# Antibody recognition of the protease Prp

The target is the ribosomal processing cysteine protease Prp from Aminomonas paucivorans.

Target sequence: MTSVRLFLEAGELVGLEAQGHAGFAPRGRDIVCAAVSVLVQTLELGMEDVIREPSLRIQCDPRKALRRVIWKRSDDPRVTALGETIRLALKAVAEAHPKQVCIVEVERDEANS

Starting antibody Fv, numbered sequentially along each chain: VH: EVQLQQSGPELVKPGASVKMSCKASGYFIEDQRMHWVKQKPGQGLEWIGYIFPFFGLIKYNEKFKGKATLTSDKSSSTAYMELSSLTSEDSAVYYCARGYVFDYWGQGTLVTVSA VL: DIVMTQSPATLSVTPGDRVSLSCRASQSVDKDLHWYRQKSHESPRLLIKYIDFRESGIPSRFSGSGSGSDFTLSINSVEPEDVGVYYCQNKDPDTATFGSGTKLEIK

Folding the sequences together gives this model.
């Protein structure tokens, strides 16, 4: 089971937290977990290499198999477009595979910190 | 609690090769670029290249193509750099550094090439 | 090839002084300009990224400015622990270039 928390501010994605994707999935067998991993990596690549968003923070706790990616809400339409694309794709994967991926959307100030 | 722990100093002869390591903790090594940087004694910093294991990407500064070879091992959380055909110009401290901008650095590996 | 030129090569100051370290690129580098400090016998440490964005844990006395090809790192009140060599860096996804360095010393 991969758990994903999507952090929203006024309906706009400002981060996510994924748990269980690296330390739980059987090696090479779980295409759903691989799809989640690629989507999270694509978000980071876009935010870091393409947009170069300075507020981006990537936090890991390998003991909990946890990865957290957060940024400050931005007026840059590239940030909004990337965030919405990844949010919709992750939700689609979870809706198609509810036994393997669980998504919760969180509208909270904690996502901003 | 990201840490990069590099292997110890190397004393090697001209013409030999040396392979050094950079063990990562506090994150998944495949998820970030690992860069390597050269610093000759009393001199500045020179970028060698990077490996980005998740995407299978390896890039070299043209100056170091054929000199440096970058690899990684996910199971041990370790990145490696091998330097070949060593000369006195290769005597330096070599750092590993993580990320798009180098937010975490190893402590350095001293390589001394001596006849 | 981009050349990053830093000046002065050495700067000797008294604690409490306001100092500025210059970095000049041979061509425009947009916002991909970053600053590192290397203390004696230590590895470099990232101070400021993208011209003016201070890294977490870096004191507010450090600031960055500039645009195009001319950039400045400022320390508004130098402390003894600020001694070391300061490097600017231009970075893109596939390359990185460090400047020549400025050595900061206390008189």

All structures and effects on binding are computed estimates that have not been tested experimentally.

## Valine in place of H:Gly26, glutamate in place of H:Asp31, lysine in place of H:Arg33, serine in place of L:Asp32

For binding to the target, these changes are predicted to be very harmful. In the baseline, initially the starting antibody, H:Gly26 grazes Cys60 and Pro62 (H: and L: mark the heavy and light chains; target residues have no prefix). H:Asp31 hydrogen-bonds to Gln41 and forms a salt bridge with Arg67, while H:Arg33 pairs with Asp49 and L:Asp32 with Arg52. Serine cannot supply that last salt bridge, but the mutant has no reliable pose from which to assign a cause.

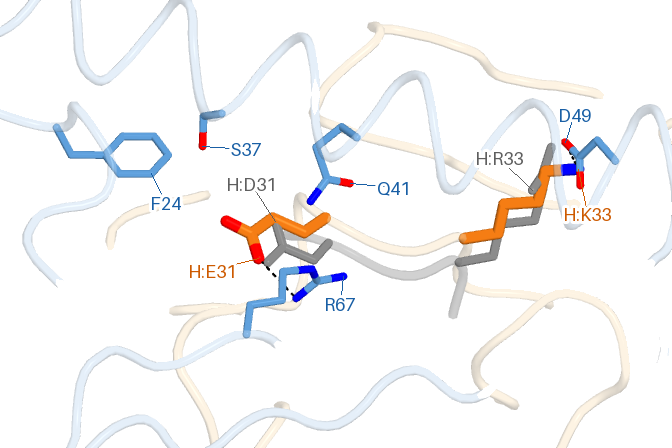
Glutamate in place of H:Asp31 and lysine in place of H:Arg33 near Gln41, Asp49 and Arg67, with old side chains gray, new ones orange and target residues blue. Dashes in these pictures mark polar contacts in a single prediction; the text follows the consensus of the predictions, so the two can differ.

## Phenylalanine in place of H:Leu57

Phenylalanine in place of H:Leu57 improves predicted binding. The leucine, in CDR-H2, has no lasting target contact, whereas the ring just reaches Leu45. It may extend the nonpolar cover over this helical residue, though so light a touch is only a partial explanation. The mutant becomes the baseline.

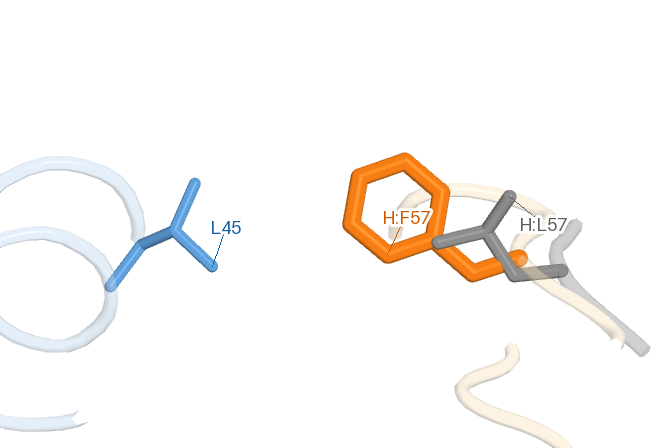
Phenylalanine in place of H:Leu57, beside Leu45.

## Valine in place of H:Phe28, glutamine in place of H:Asp31, isoleucine in place of H:Phe54, glutamine in place of L:Lys31

This mutant is predicted to bind far less strongly than the baseline. H:Phe28 normally rests on Pro62, H:Phe54 covers Phe24, Ser37, Val38 and Gln41, and L:Lys31 hydrogen-bonds to the backbone of Ile51 and Arg52. Two rings and two charges disappear together, including the charge facing Arg67, and no dependable pose remains to show which matters most.

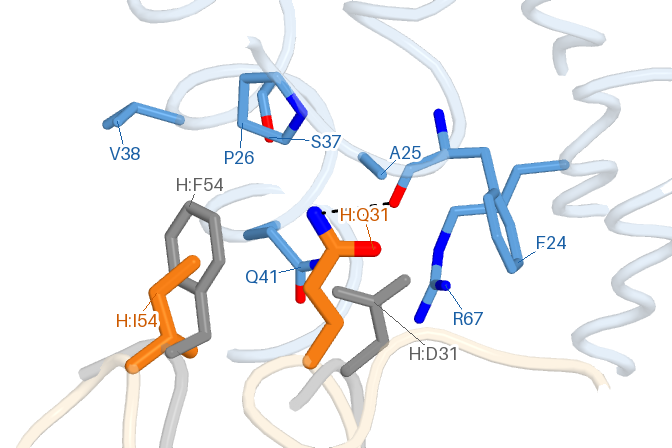
Glutamine in place of H:Asp31 and isoleucine in place of H:Phe54, near Val38, Gln41 and Arg67.

## Tyrosine in place of H:Gln32, serine in place of H:Phe54, threonine in place of L:Asp32, methionine in place of L:Lys49

Next to the baseline, this mutant binds worse in the model. H:Tyr32 settles against Cys60 and Arg67, but H:Ser54 offers only a hydrogen bond to Gln41 where the ring covered a broad patch. The light chain loses its salt bridge to Arg52 and a hydrogen bond to the Pro54 backbone. The antibody shifts, and new CDR-H1 salt bridges to Arg29 apparently fail to compensate.

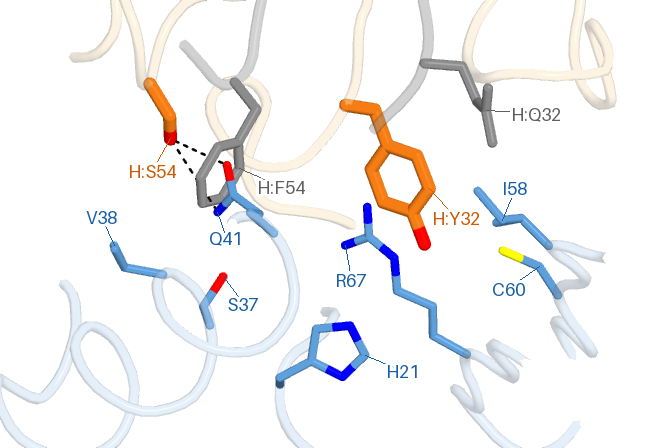
Tyrosine in place of H:Gln32 and serine in place of H:Phe54, near Gln41, Cys60 and Arg67.

## Isoleucine in place of H:Asp31, tyrosine in place of H:Phe52, tryptophan in place of H:Tyr100, valine in place of L:Phe53

These changes are predicted to be harmful to binding. H:Tyr52 gains a hydrogen bond to Gln41, while H:Trp100 lies against Glu48, Asp49 and Arg52 without the tyrosine's hydrogen bond to Arg52. H:Ile31 touches Arg67 but cannot balance its charge, and L:Val53 hardly reaches Pro54, which the ring covered along with Ser55. Any of these losses could contribute.

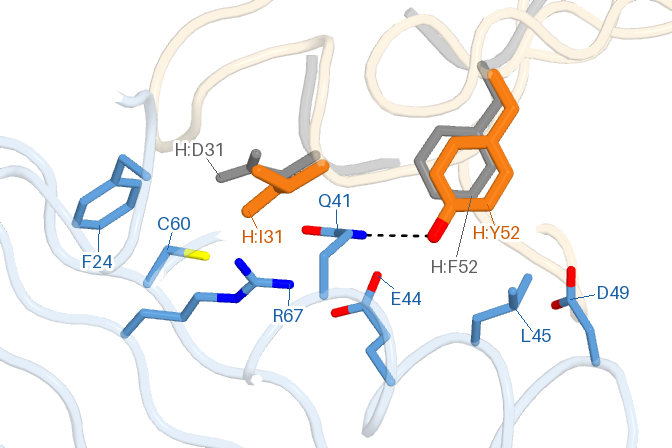
Isoleucine in place of H:Asp31 and tyrosine in place of H:Phe52, near Gln41, Leu45 and Arg67.

## Isoleucine in place of H:Phe55, lysine in place of H:Phe57, arginine in place of H:Tyr100, glutamate in place of H:Asp103

Together these changes greatly weaken predicted binding. They remove both phenylalanines that meet Leu45, of which H:Phe55 also covers Gln41, and alter CDR-H3, where H:Asp103 has no regular target contact. Lost nonpolar packing is a plausible cause, but the modeled pose is too uncertain to confirm it.

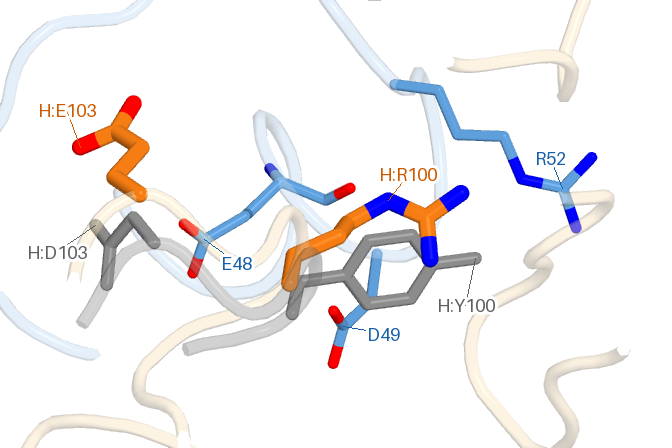
Arginine in place of H:Tyr100 and glutamate in place of H:Asp103, with Glu48, Asp49 and Arg52.

## Alanine in place of H:Pro53

With alanine in place of H:Pro53, the mutant is expected to bind about as strongly as the baseline. Neither residue engages the target, and extra packing by H:Phe28 on Cys60 and H:Asp31 on Gln41 brings no evident advantage. Proline stays.

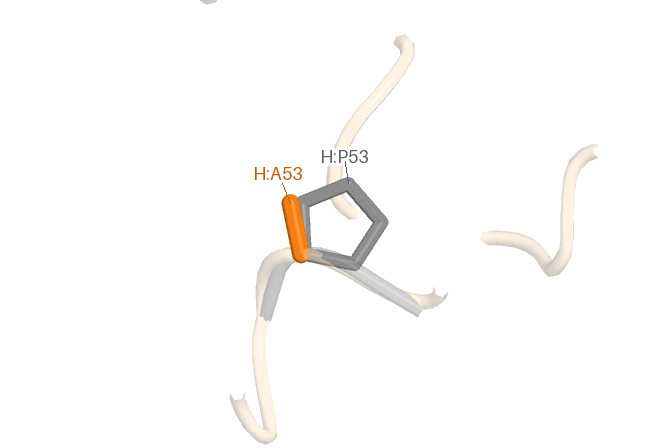
Alanine in place of H:Pro53, with no target residue near enough to be drawn.

## Aspartate in place of L:Phe53

Compared with the baseline, the mutant with aspartate in place of L:Phe53 is predicted to bind worse. It exchanges packing on the Pro54–Ser55 loop for a salt bridge to Arg57. L:Lys49 also loses its hydrogen bond to the Pro54 backbone and lies near the like charge of Arg57. The new ion pair seems a poor substitute for a ring against proline.

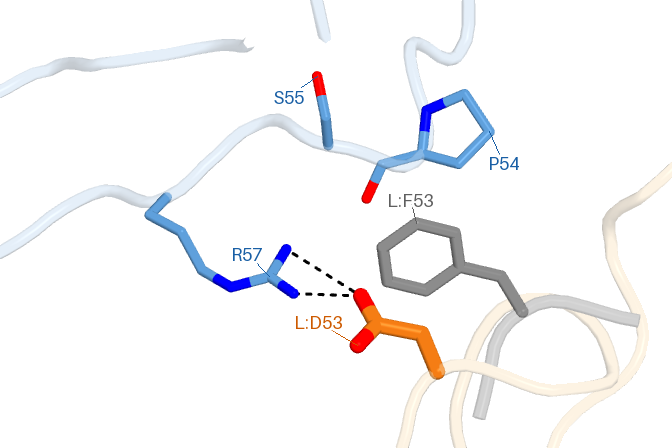
Aspartate in place of L:Phe53, near Pro54, Ser55 and Arg57.

## Arginine in place of H:Gln32, histidine in place of H:Phe52, alanine in place of H:Gly99, tryptophan in place of L:Phe53

For binding to the target, this combination is predicted to be beneficial. Where glutamine made only glancing contacts, H:Arg32 forms a salt bridge with Glu48 and leans on Ile58, suiting a spot that is both acidic and nonpolar. L:Trp53 preserves the packing on Pro54 and Ser55, H:Ala99 brushes Glu48, and H:His52 gives up faint contacts with Gln41 and Leu45. The salt bridge is an attractive explanation, though it is not tested alone. All four changes enter the baseline.

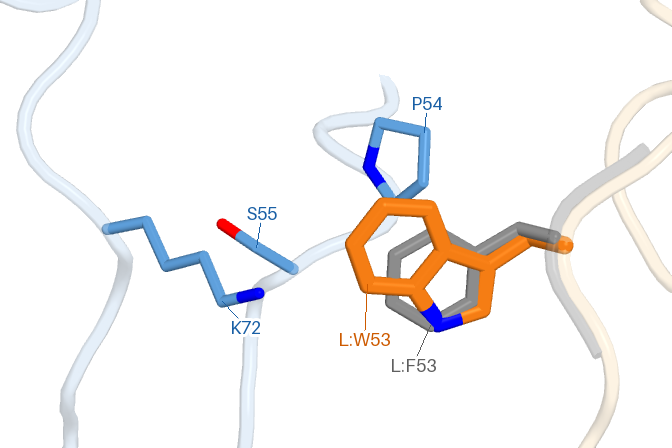
Tryptophan in place of L:Phe53, near Pro54, Ser55 and Lys72.

## Arginine in place of H:Tyr100

Arginine in place of H:Tyr100 has essentially no effect on predicted binding. Both side chains lie across Glu48, Asp49 and Arg52. Arginine adds a salt bridge to Asp49 but brings positive charge close to Arg52, so attraction and repulsion may cancel. The baseline keeps tyrosine.

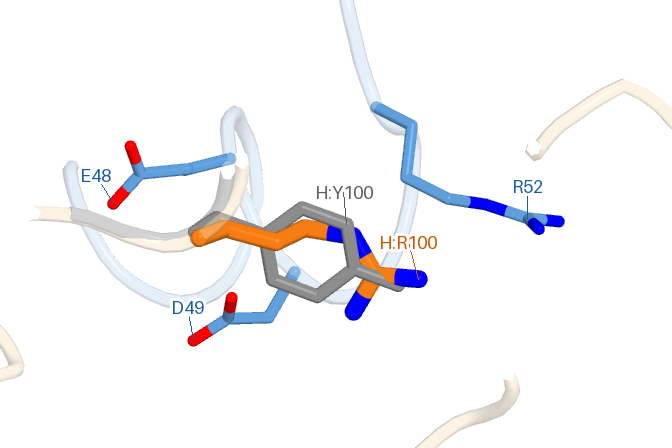
Arginine in place of H:Tyr100, beside Glu48, Asp49 and Arg52.

## Glutamate in place of H:Asp31, threonine in place of H:Met34, arginine in place of H:Tyr100, glycine in place of L:Asp92

This mutant is predicted to bind more strongly than the baseline. The longer H:Glu31 keeps the salt bridge to Arg67 and packs against Arg67 and Gln41, though the hydrogen bond to Gln41 goes. H:Arg100 covers the same residues as tyrosine, this time without a salt bridge, and H:34 and L:92 remain out of contact. Elsewhere, L:Asp30 gains a salt bridge to Arg52. Since H:Arg100 alone is neutral, the gain probably involves the other changes. All four are carried forward.

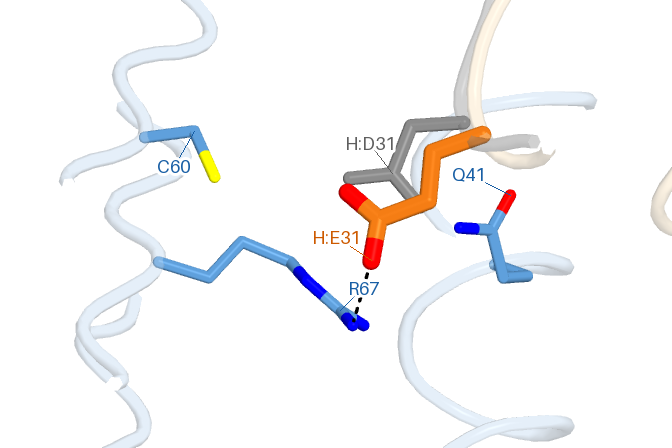
Glutamate in place of H:Asp31, near Gln41, Cys60 and Arg67.

## Glutamine in place of H:Tyr27, methionine in place of H:Phe28, arginine in place of H:Phe54, isoleucine in place of H:Phe55

Next to the baseline, this mutant is expected to bind worse. The pose moves: H:Gln27 only skims Cys60 and Asp61, H:Met28 leaves Pro62 for nearby residues, and H:Ile55 loses Leu45. H:Arg54 pairs with Glu44 but abandons Val38 and approaches the positive Arg67. The new contacts apparently cannot replace the fit of four aromatic rings.

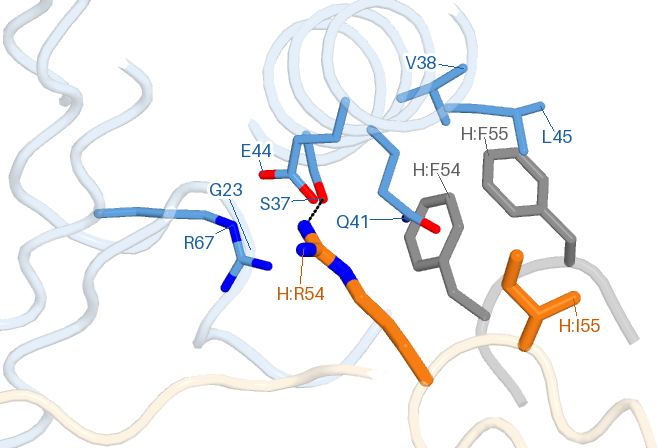
Arginine in place of H:Phe54 and isoleucine in place of H:Phe55, near Val38, Gln41, Glu44 and Leu45.

## Phenylalanine in place of H:Arg32, histidine in place of H:Arg100, asparagine in place of L:Asp30, threonine in place of L:Asp32

These changes are computed to be very harmful to binding. The salt bridge to Glu48 and both to Arg52 vanish, and the antibody shifts, also separating the H:Glu31–Arg67 pair. H:Phe32 now meets Cys60, L:Asn30 meets Pro54, and H:His100 hydrogen-bonds to Glu44, Glu48 and Arg67. The lost charge pairs may be what holds the baseline in position.

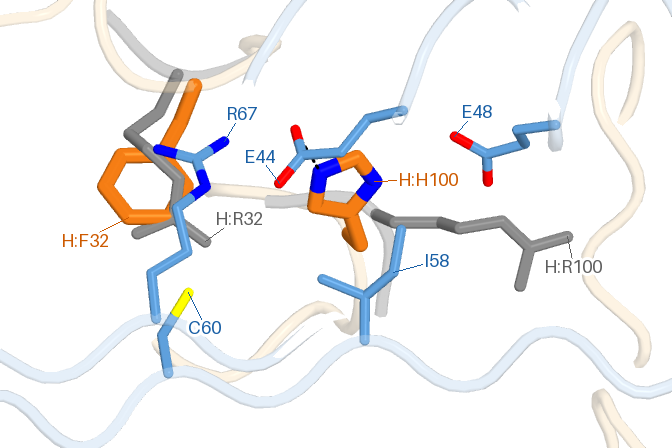
Phenylalanine in place of H:Arg32 and histidine in place of H:Arg100 near Glu44, Glu48, Cys60 and Arg67, with the old binder superimposed on the new pose.

## Serine in place of H:Arg33, valine in place of H:Phe57, histidine in place of H:Arg100, serine in place of L:Asp30

This set sharply weakens predicted binding. The serines give up salt bridges to Asp49 and Arg52, and valine falls short of Leu45. H:His100 still touches Glu48 and Arg52 but not Asp49. That leaves Asp49 without either arginine, a likely cost among several.

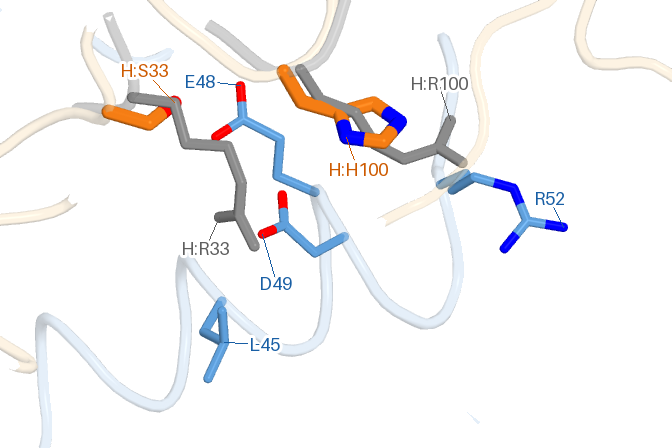
Serine in place of H:Arg33 and histidine in place of H:Arg100, near Glu48, Asp49 and Arg52.

## Glycine in place of L:Asp32

With glycine in place of L:Asp32, the mutant is predicted to bind less strongly than the baseline. The salt bridge to Arg52 dwindles to a marginal contact. This single change suggests that the CDR-L1 carboxylate matters, consistent with the poor predictions for the mutants carrying serine or threonine here.

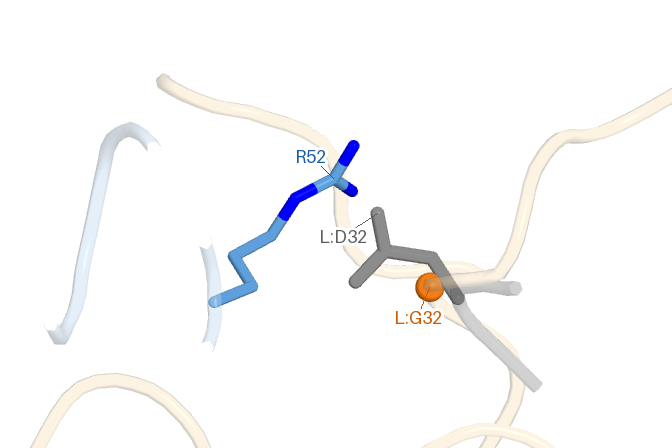
Glycine in place of L:Asp32, beside Arg52.

## Lysine in place of H:Arg33

Beside the baseline, the mutant with lysine in place of H:Arg33 binds about equally well in the model. Lysine maintains the salt bridge to Asp49, suggesting that either positive group serves. Arginine is retained.

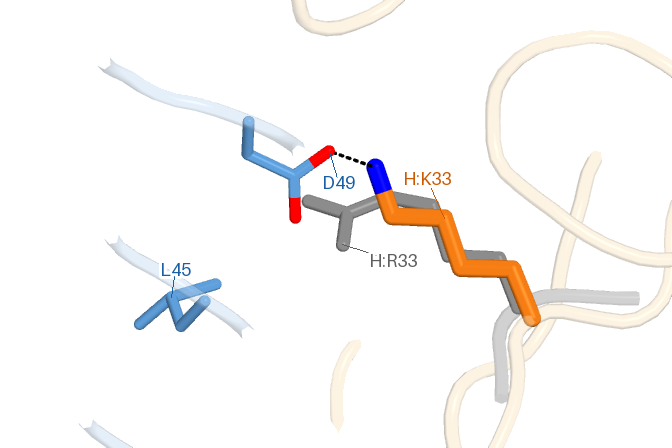
Lysine in place of H:Arg33, near Leu45 and Asp49.

## The resulting antibody and what Prp favors

The best design is the baseline established by the mutant with H:Glu31, H:Thr34, H:Arg100 and L:Gly92. It also carries H:Arg32, H:His52, H:Phe57, H:Ala99 and L:Trp53. It has a confidently modeled interface and is predicted to bind far better than the starting antibody.

Final sequence: VH: EVQLQQSGPELVKPGASVKMSCKASGYFIEERRTHWVKQKPGQGLEWIGYIHPFFGFIKYNEKFKGKATLTSDKSSSTAYMELSSLTSEDSAVYYCARARVFDYWGQGTLVTVSA VL: DIVMTQSPATLSVTPGDRVSLSCRASQSVDKDLHWYRQKSHESPRLLIKYIDWRESGIPSRFSGSGSGSDFTLSINSVEPEDVGVYYCQNKGPDTATFGSGTKLEIK

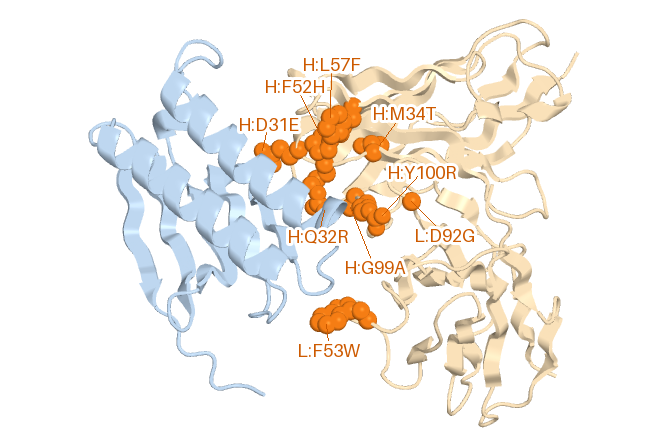
The final complex, with the target pale blue, the antibody pale orange and side chains that differ from the start as orange spheres.

The predictions favor matched charges: an acid at H:31 for Arg67, arginine at H:32 for Glu48, arginine or lysine at H:33 for Asp49, and aspartates at L:30 and L:32 for Arg52. H:100 faces mixed charges and accepts tyrosine or arginine. L:Lys31 and L:Lys49 supply hydrogen bonds to the target backbone from Ile51 to Pro54.

They also favor aromatic rings: H:Tyr27 and H:Phe28 on Cys60 and Pro62, phenylalanines at H:54, H:55 and H:57 along Val38, Gln41 and Leu45, and L:Tyr50 with phenylalanine or tryptophan at L:53 on Pro54. Single changes support the preferences at H:57, L:32 and L:53 most directly, while most others rest on contacts and grouped changes. The predictions argue against removing the partners of Arg52 or Asp49, and against trading these rings for smaller or charged side chains, even when a new salt bridge results.